Q: What surface does this antibody Fv cover on its target, a putative XRE-family transcriptional regulator from Paenibacillus?

The target sequence is: MLEWMLRSVMAQRGIWSGAALARLLQEKADYRLSAASISALLSDRPKQMKVETLDALCTALECTPSDLWVHTPTPSKIKEA

The starting design is: VH: QVQLQESGAELVRPGASVKLSCKASGYTFTMYAMNWVKQRPGQGLEWIGNINPELGIINYNQKFKDKATLTVDKSSNTAYIQLSSPTSEDSAVYYCTRGDIRTTYWGQGTTLTVSA VL: DIQLTQSPALMSASPGEKVTMTCSASSSIRFMYWYQQKPRSSPKPWIYLASNLQSGVPARFSGSGSGTSYSLTISSMEAEDAATYYCQQLDSPPVTFGGGTKLELK

This is the structural model for those sequences.
Amino acid sequence: MLEWMLRSVMAQRGIWSGAALARLLQEKADYRLSAASISALLSDRPKQMKVETLDALCTALECTPSDLWVHTPTPSKIKEA
Amino acid sequence: QVQLQESGAELVRPGASVKLSCKASGYTFTMYAMNWVKQRPGQGLEWIGNINPELGIINYNQKFKDKATLTVDKSSNTAYIQLSSPTSEDSAVYYCTRGDIRTTYWGQGTTLTVSA
Amino acid sequence: DIQLTQSPALMSASPGEKVTMTCSASSSIRFMYWYQQKPRSSPKPWIYLASNLQSGVPARFSGSGSGTSYSLTISSMEAEDAATYYCQQLDSPPVTFGGGTKLELK
């Protein structure tokens, strides 16, 4: 199972709002997302996402893709990298 | 290796402001929030608040907003908590902690005793 | 504030017994953590994200739950498992902990 952990990574940095995330993306990654896009990232697991968005989030939060997408193995299933 | 080294035990009189420290090493100090947690003897854990050194964002538990002041010194990788007007209710162990998605790093704790 | 209620506050188990303790949240959460604390020591991270064991945690431990109901289970009690266990949420500020479950060896 892959879990979307954006809000947890943000919380470890003392950030719990979309406005703070938007500011961080602009200041650290020179990347703009609409308020609706940010709200969607905070409320639900994305079914797909642009590589550029993932890169900007990792840049802004100083984290890796595996910090945002956490793989939790389930028993008796073949794991995917 | 992530290490959080807290200052030594403190004994203070009521009303005498006190400042506890937490020196961090082994990670990028400015990018993670530093948290402070209070534990009274034989009691549970209470989150006081946190501070992000790079963003300057400070979040307080409302219970502690008028008691605690969180600061950092980025040049020494040190976080501080100052307790104003201490009373016996402030006698506790104070932990600094830094979280990650998979784990949490804790200082050894600083015992504060507020004498009568 | 999201309140976490742990049950029971105090329990005993003999070696080999199955132990289950619970943590109930006042509203739905996703980011649940468990800590083990022994006397005169800092809390140790034990389970992250409800069900993932920290490195070095024995396989007899497991975590489960979602939403408002979470549990920590020890399949077979050992003497070293006697400790106080705390749950914690990170979903919204203020960060909150449960009141703890003290597990004693019978």

A: It covers an N-terminal helix, the following loop and neighbouring helices. Structures and outcomes here are computed predictions, not measurements. Numbering is sequential along each chain; binder residues are marked VH or VL, and unmarked ones are the target's.

Q: VH Met31 packs against Leu61 and Glu62. What is the predicted binding outcome of VH Met31Lys?

A: An improvement, so it becomes the running best. The lysine lies against Glu62, whose negative charge probably suits it.

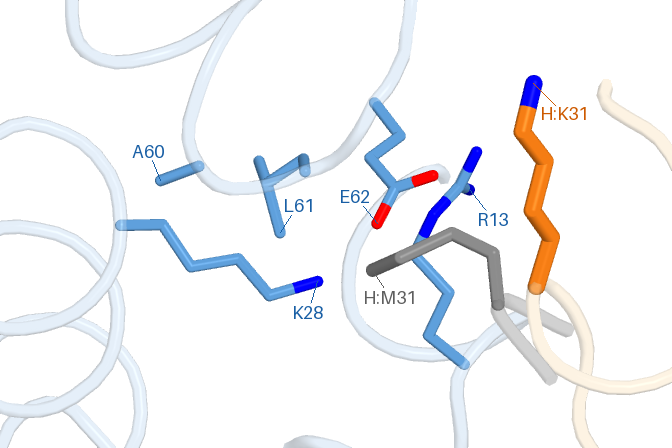
VH Met31Lys near Leu61 and Glu62, with old side chains gray, new ones orange and target residues blue. Here and below, any dashes link polar atoms that lie close in one sampled model; the text follows the consensus of the predictions, so the two can differ.

Q: VH Ala33 touches Arg13 and makes a backbone hydrogen bond with Gln12; VL Asp91 salt-bridges Arg7. Is VH Ala33Thr/VL Asp91Phe predicted to bind more tightly or loosely than the running best?

A: Far more loosely. The threonine keeps similar contacts, but the phenylalanine merely packs against Arg7. Lost charge pairing or crowding at VH 33 could be responsible.

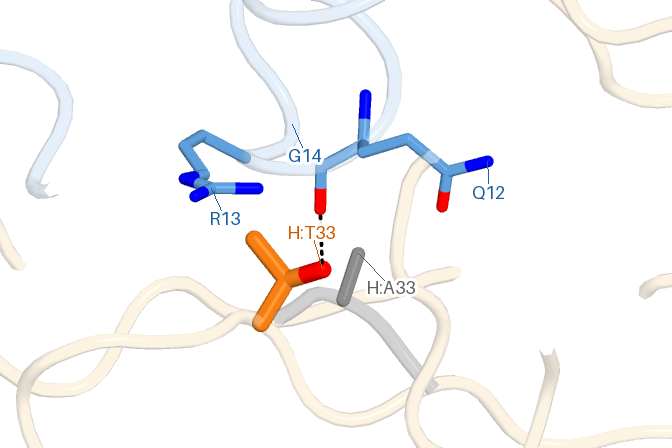
VH Ala33Thr beside Gln12, Arg13 and Gly14.

Q: VH Glu54 salt-bridges Lys28 but sits near Glu62; VL Leu90 contacts Ala11 and Trp16. Does VH Glu54Tyr/VL Leu90Arg outperform the running best in predicted binding?

A: It does, and both carry forward. The tyrosine packs against Leu24 and Lys28 and hydrogen-bonds Glu27, while the arginine hydrogen-bonds Gln12. Added packing and relief of repulsion may help, though neither substitution is isolated.

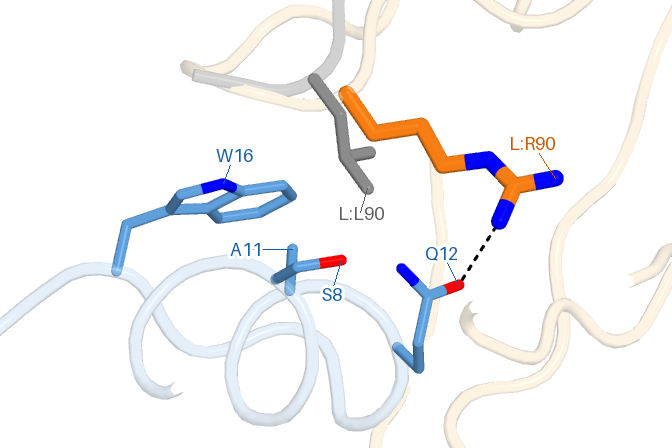
VL Leu90Arg among Ser8, Ala11, Gln12 and Trp16.

Q: VL Asp91 now has a backbone hydrogen bond to Trp16, which VL Ser92 grazes. What is expected of VL Asp91Glu/Ser92Thr?

A: Improved predicted binding, and both are kept. The glutamate salt-bridges Arg7 and hydrogen-bonds Ser8, while the threonine still just grazes Trp16. The longer acid's reach is a plausible explanation.

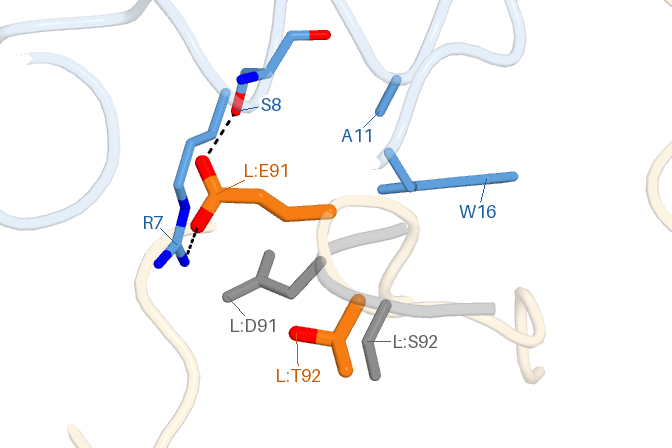
VL Asp91Glu/Ser92Thr near Arg7, Ser8 and Trp16.

Q: VH Gly99 brushes Gln12; VL Arg30 hydrogen-bonds the Trp4 backbone, near the similarly charged Arg7. Is VH Gly99Arg/VL Arg30Ser tighter or looser in the model?

A: Much looser. The serine has no stable contact, and the new arginine only brushes Gln12. The lost bond and added bulk may both cost something.

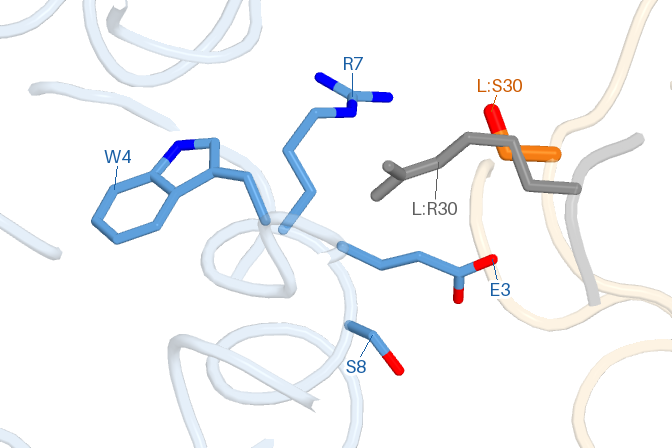
VL Arg30Ser near Glu3, Trp4 and Arg7.

Q: VH Tyr32 rests on Arg13; VH Leu55 packs against Ile15, Arg23 and Leu24. Is VH Tyr32Thr/Leu55Tyr predicted to beat the running best?

A: No, it falls far short. The threonine touches Gln12, and the new tyrosine reaches the Ala60 and Leu61 backbone. VH Tyr54 loses Leu24 and Glu27, suggesting that the larger ring displaces its neighbour.

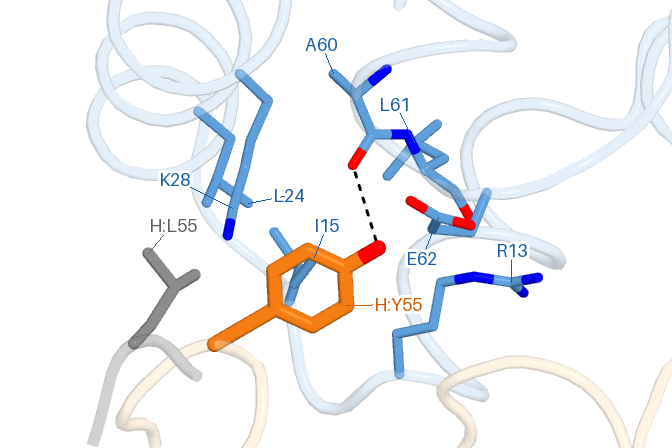
VH Leu55Tyr among Ile15, Leu24, Ala60 and Leu61.

Q: VH Ile101 packs against Met5, Ser8, Val9 and Asp67, and VL Arg90 against Gln12. What does VH Ile101Arg/VL Arg90Asn do to predicted binding?

A: It reduces it. The asparagine's backbone bonds to Trp16. The new arginine salt-bridges Asp67, but VH Arg102 loses that same pairing, so hydrophobic packing is apparently surrendered for little return.

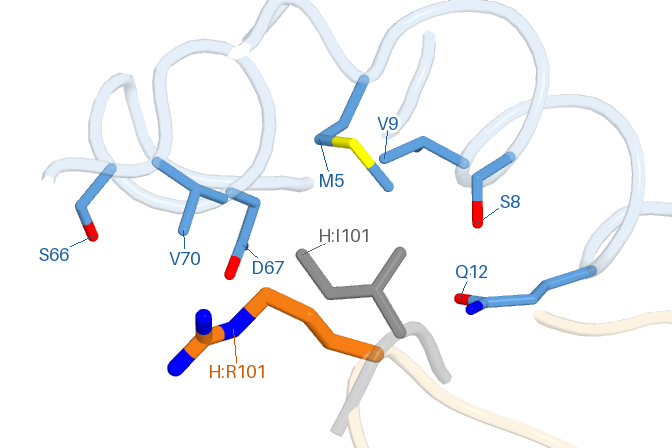
VH Ile101Arg near Met5, Val9, Asp67 and Val70.

Q: VH Tyr54 contacts Leu24, Glu27 and Lys28; VH Leu55 contacts Ile15, Arg23 and Leu24. Is VH Tyr54Phe/Leu55Pro expected to be tighter or looser?

A: Far looser. The phenylalanine keeps only Lys28, lacking a hydroxyl for Glu27. The proline loses Ile15 and the backbone hydrogen bond to Arg23. Either could matter.

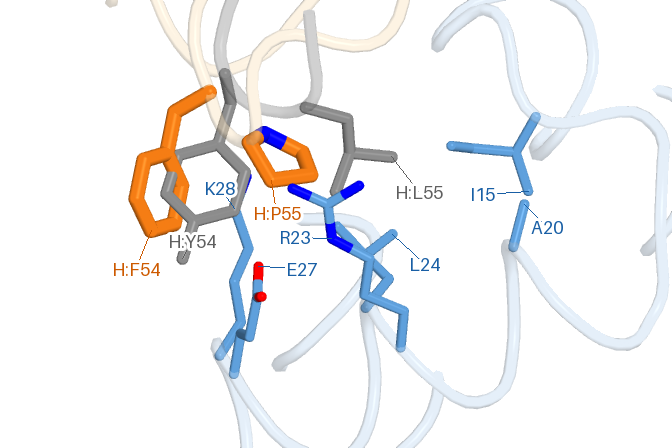
VH Tyr54Phe/Leu55Pro near Ile15, Arg23, Leu24, Glu27 and Lys28.

Q: VH Gly99 and VH Asp100 only skim Gln12. Does VH Gly99Arg/Asp100Tyr surpass the running best in the prediction?

A: No, it underperforms heavily. The arginine bonds to the Ala11 backbone and the tyrosine adds little, while VH Arg102 loses its Asp67 salt bridge. The bulk may distort CDR-H3.

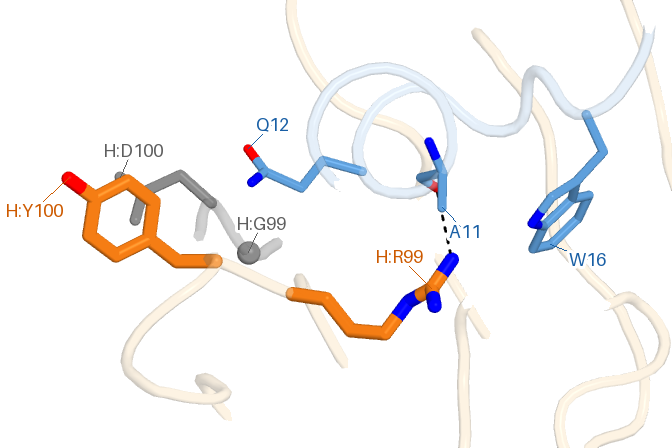
VH Gly99Arg/Asp100Tyr near Ala11, Gln12 and Trp16.

Q: With VH Tyr32 on Arg13 and VH Leu55 on Ile15, Arg23 and Leu24, what is the predicted outcome of VH Tyr32Ile/Leu55Tyr?

A: A reduction. The isoleucine packs against Gln12 and Arg13. The new tyrosine again reaches Ala60 and Leu61, and VH Tyr54 again leaves Leu24, consistent with crowding.

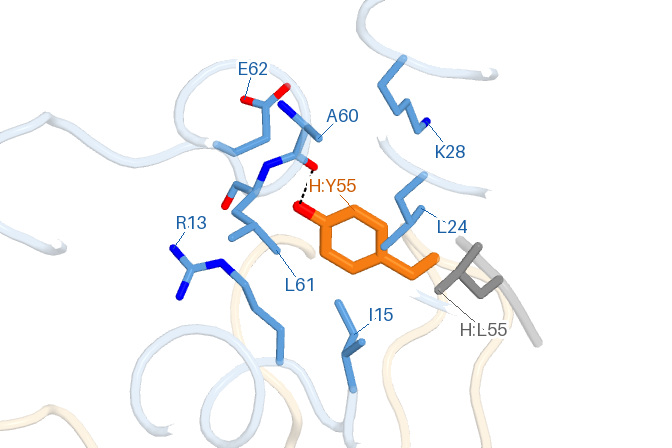
VH Leu55Tyr near Ile15, Leu24, Lys28 and Leu61.

Q: VL Phe31 packs against Met5; VL Leu49 lightly touches Met5 and Val70. Is VL Phe31Ile/Leu49Phe modelled as tighter or looser?

A: Neither; predicted affinity is about level, and the running best stays. Both new residues pack against Met5, and the phenylalanine also against Val70. This patch seems to tolerate different hydrophobic shapes.

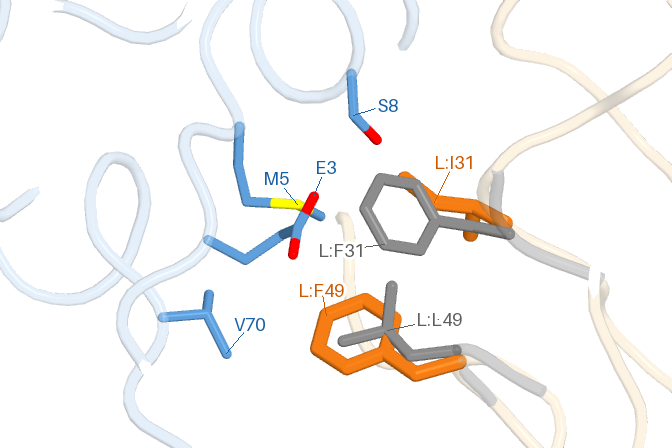
VL Phe31Ile/Leu49Phe near Met5 and Val70.

Q: VH Asn50 grazes Ala11, Gly14 and Trp16; VH Asn52 hydrogen-bonds the Arg13 backbone. Is VH Asn50Gln/Asn52Asp predicted to outperform the running best?

A: No, it does far worse. The glutamine bonds to Ala11 and Trp16, and the aspartate salt-bridges Arg13. Those gains don't explain the result, though losing the asparagine's backbone bond might.

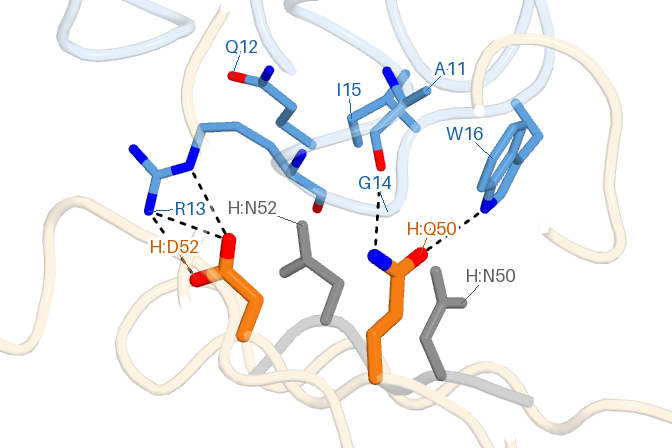
VH Asn50Gln/Asn52Asp near Ala11, Arg13 and Trp16.

Q: VL Arg30 bonds to the Trp4 backbone, and VL Arg90 rests on Gln12. How does VL Arg30Gln/Arg90Leu affect predicted binding?

A: It lowers it. The glutamine retains the Trp4 bond and the leucine packs against Ala11 and Gln12. However, VL Glu91 loses its hydrogen bonds to Ser8, a possible cause.

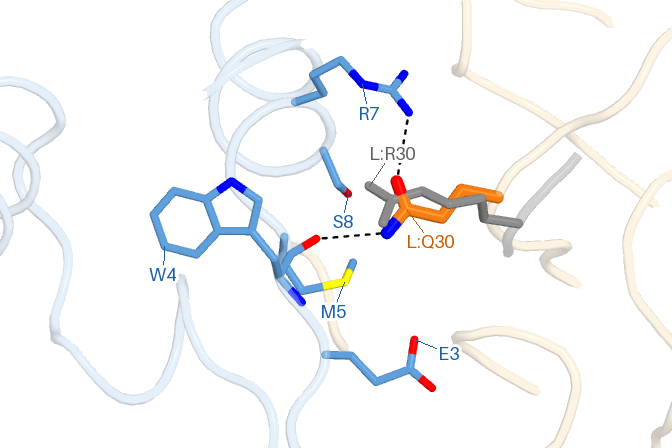
VL Arg30Gln near Trp4, Arg7 and Ser8.

Q: VH Ala33 sits against Arg13, backbone-bonded to Gln12. Is VH Ala33Leu a tighter or looser binder in the model?

A: Far looser, and the model cannot place the binder reliably, so its contacts are unknown. So close an approach between backbones probably leaves no room for leucine, which fits the threonine variant too.

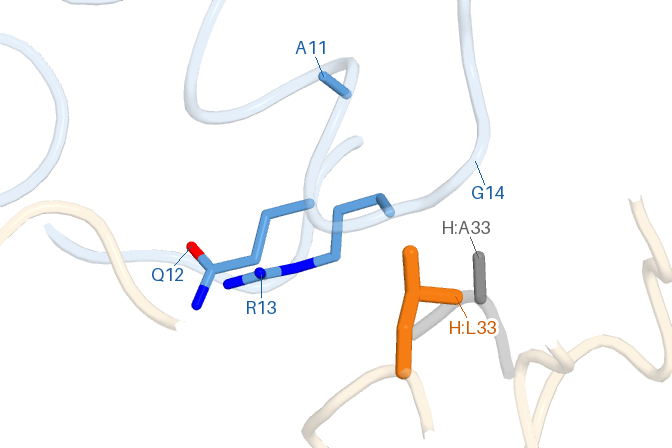
VH Ala33Leu with Gln12, Arg13 and Gly14.

Q: VH Tyr32 packs against Arg13. Does VH Tyr32Asn alone beat the running best in predicted binding?

A: No, it is on par and is not kept. The asparagine only brushes Gln12 and Arg13, so the ring appears dispensable. That casts suspicion on VH Leu55Tyr in the earlier pairs.

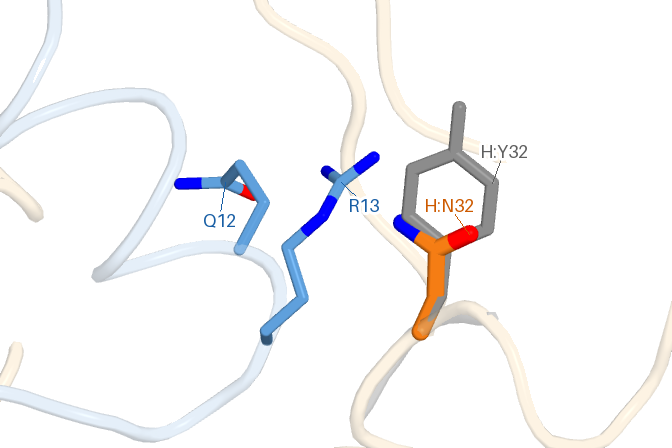
VH Tyr32Asn beside Gln12 and Arg13.

Q: VL Arg30 holds the Trp4 backbone, close to Arg7. What is the predicted outcome of VL Arg30Gln alone?

A: A reduction. The glutamine bonds to Glu3 instead, and VL Glu91 loses its bond to the Ser8 backbone. Arginine may support these neighbouring contacts despite the like charge nearby.

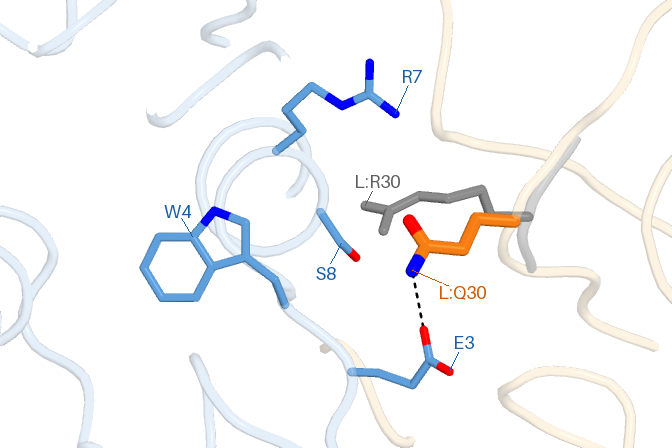
VL Arg30Gln near Glu3, Trp4, Arg7 and Ser8.

Q: Which design is best overall?

A: The one combining VH Met31Lys/Glu54Tyr with VL Leu90Arg/Asp91Glu/Ser92Thr. It is predicted to bind far better than the start, with a confidently modelled interface.

Its sequence is: VH: QVQLQESGAELVRPGASVKLSCKASGYTFTKYAMNWVKQRPGQGLEWIGNINPYLGIINYNQKFKDKATLTVDKSSNTAYIQLSSPTSEDSAVYYCTRGDIRTTYWGQGTTLTVSA VL: DIQLTQSPALMSASPGEKVTMTCSASSSIRFMYWYQQKPRSSPKPWIYLASNLQSGVPARFSGSGSGTSYSLTISSMEAEDAATYYCQQRETPPVTFGGGTKLELK

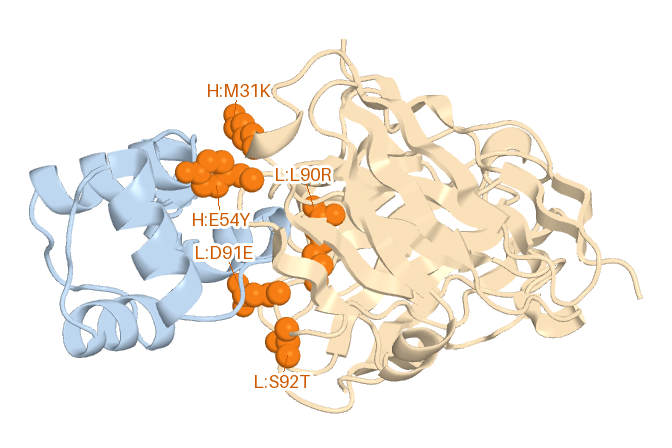
The final complex, target pale blue and binder pale orange, with side chains that differ from the start as orange spheres.

Q: What does this target want from a binder?

A: The predictions favor a small VH Ala33 against Gln12 and Arg13, a positive VH Lys31 beside Glu62, and a long VL Arg30 reaching Trp4.

On evidence from paired substitutions, they also favor an acidic VL Glu91 at Arg7 and Ser8, VL Arg90 at Gln12, and a neutral VH Asn52 at the Arg13 backbone. VH Tyr54 supplies a ring and hydroxyl for Leu24, Glu27 and Lys28, while aliphatic VH Leu55 and VH Ile101 cover the hydrophobic patches around Ile15 and Met5.

VH 32, VL 31 and VL 49 look more tolerant. The predictions argue against bulk at VH 33 and probably VH 55 and VH 99, against shortening VL Arg30, and against trading established packing or backbone bonds for a new salt bridge.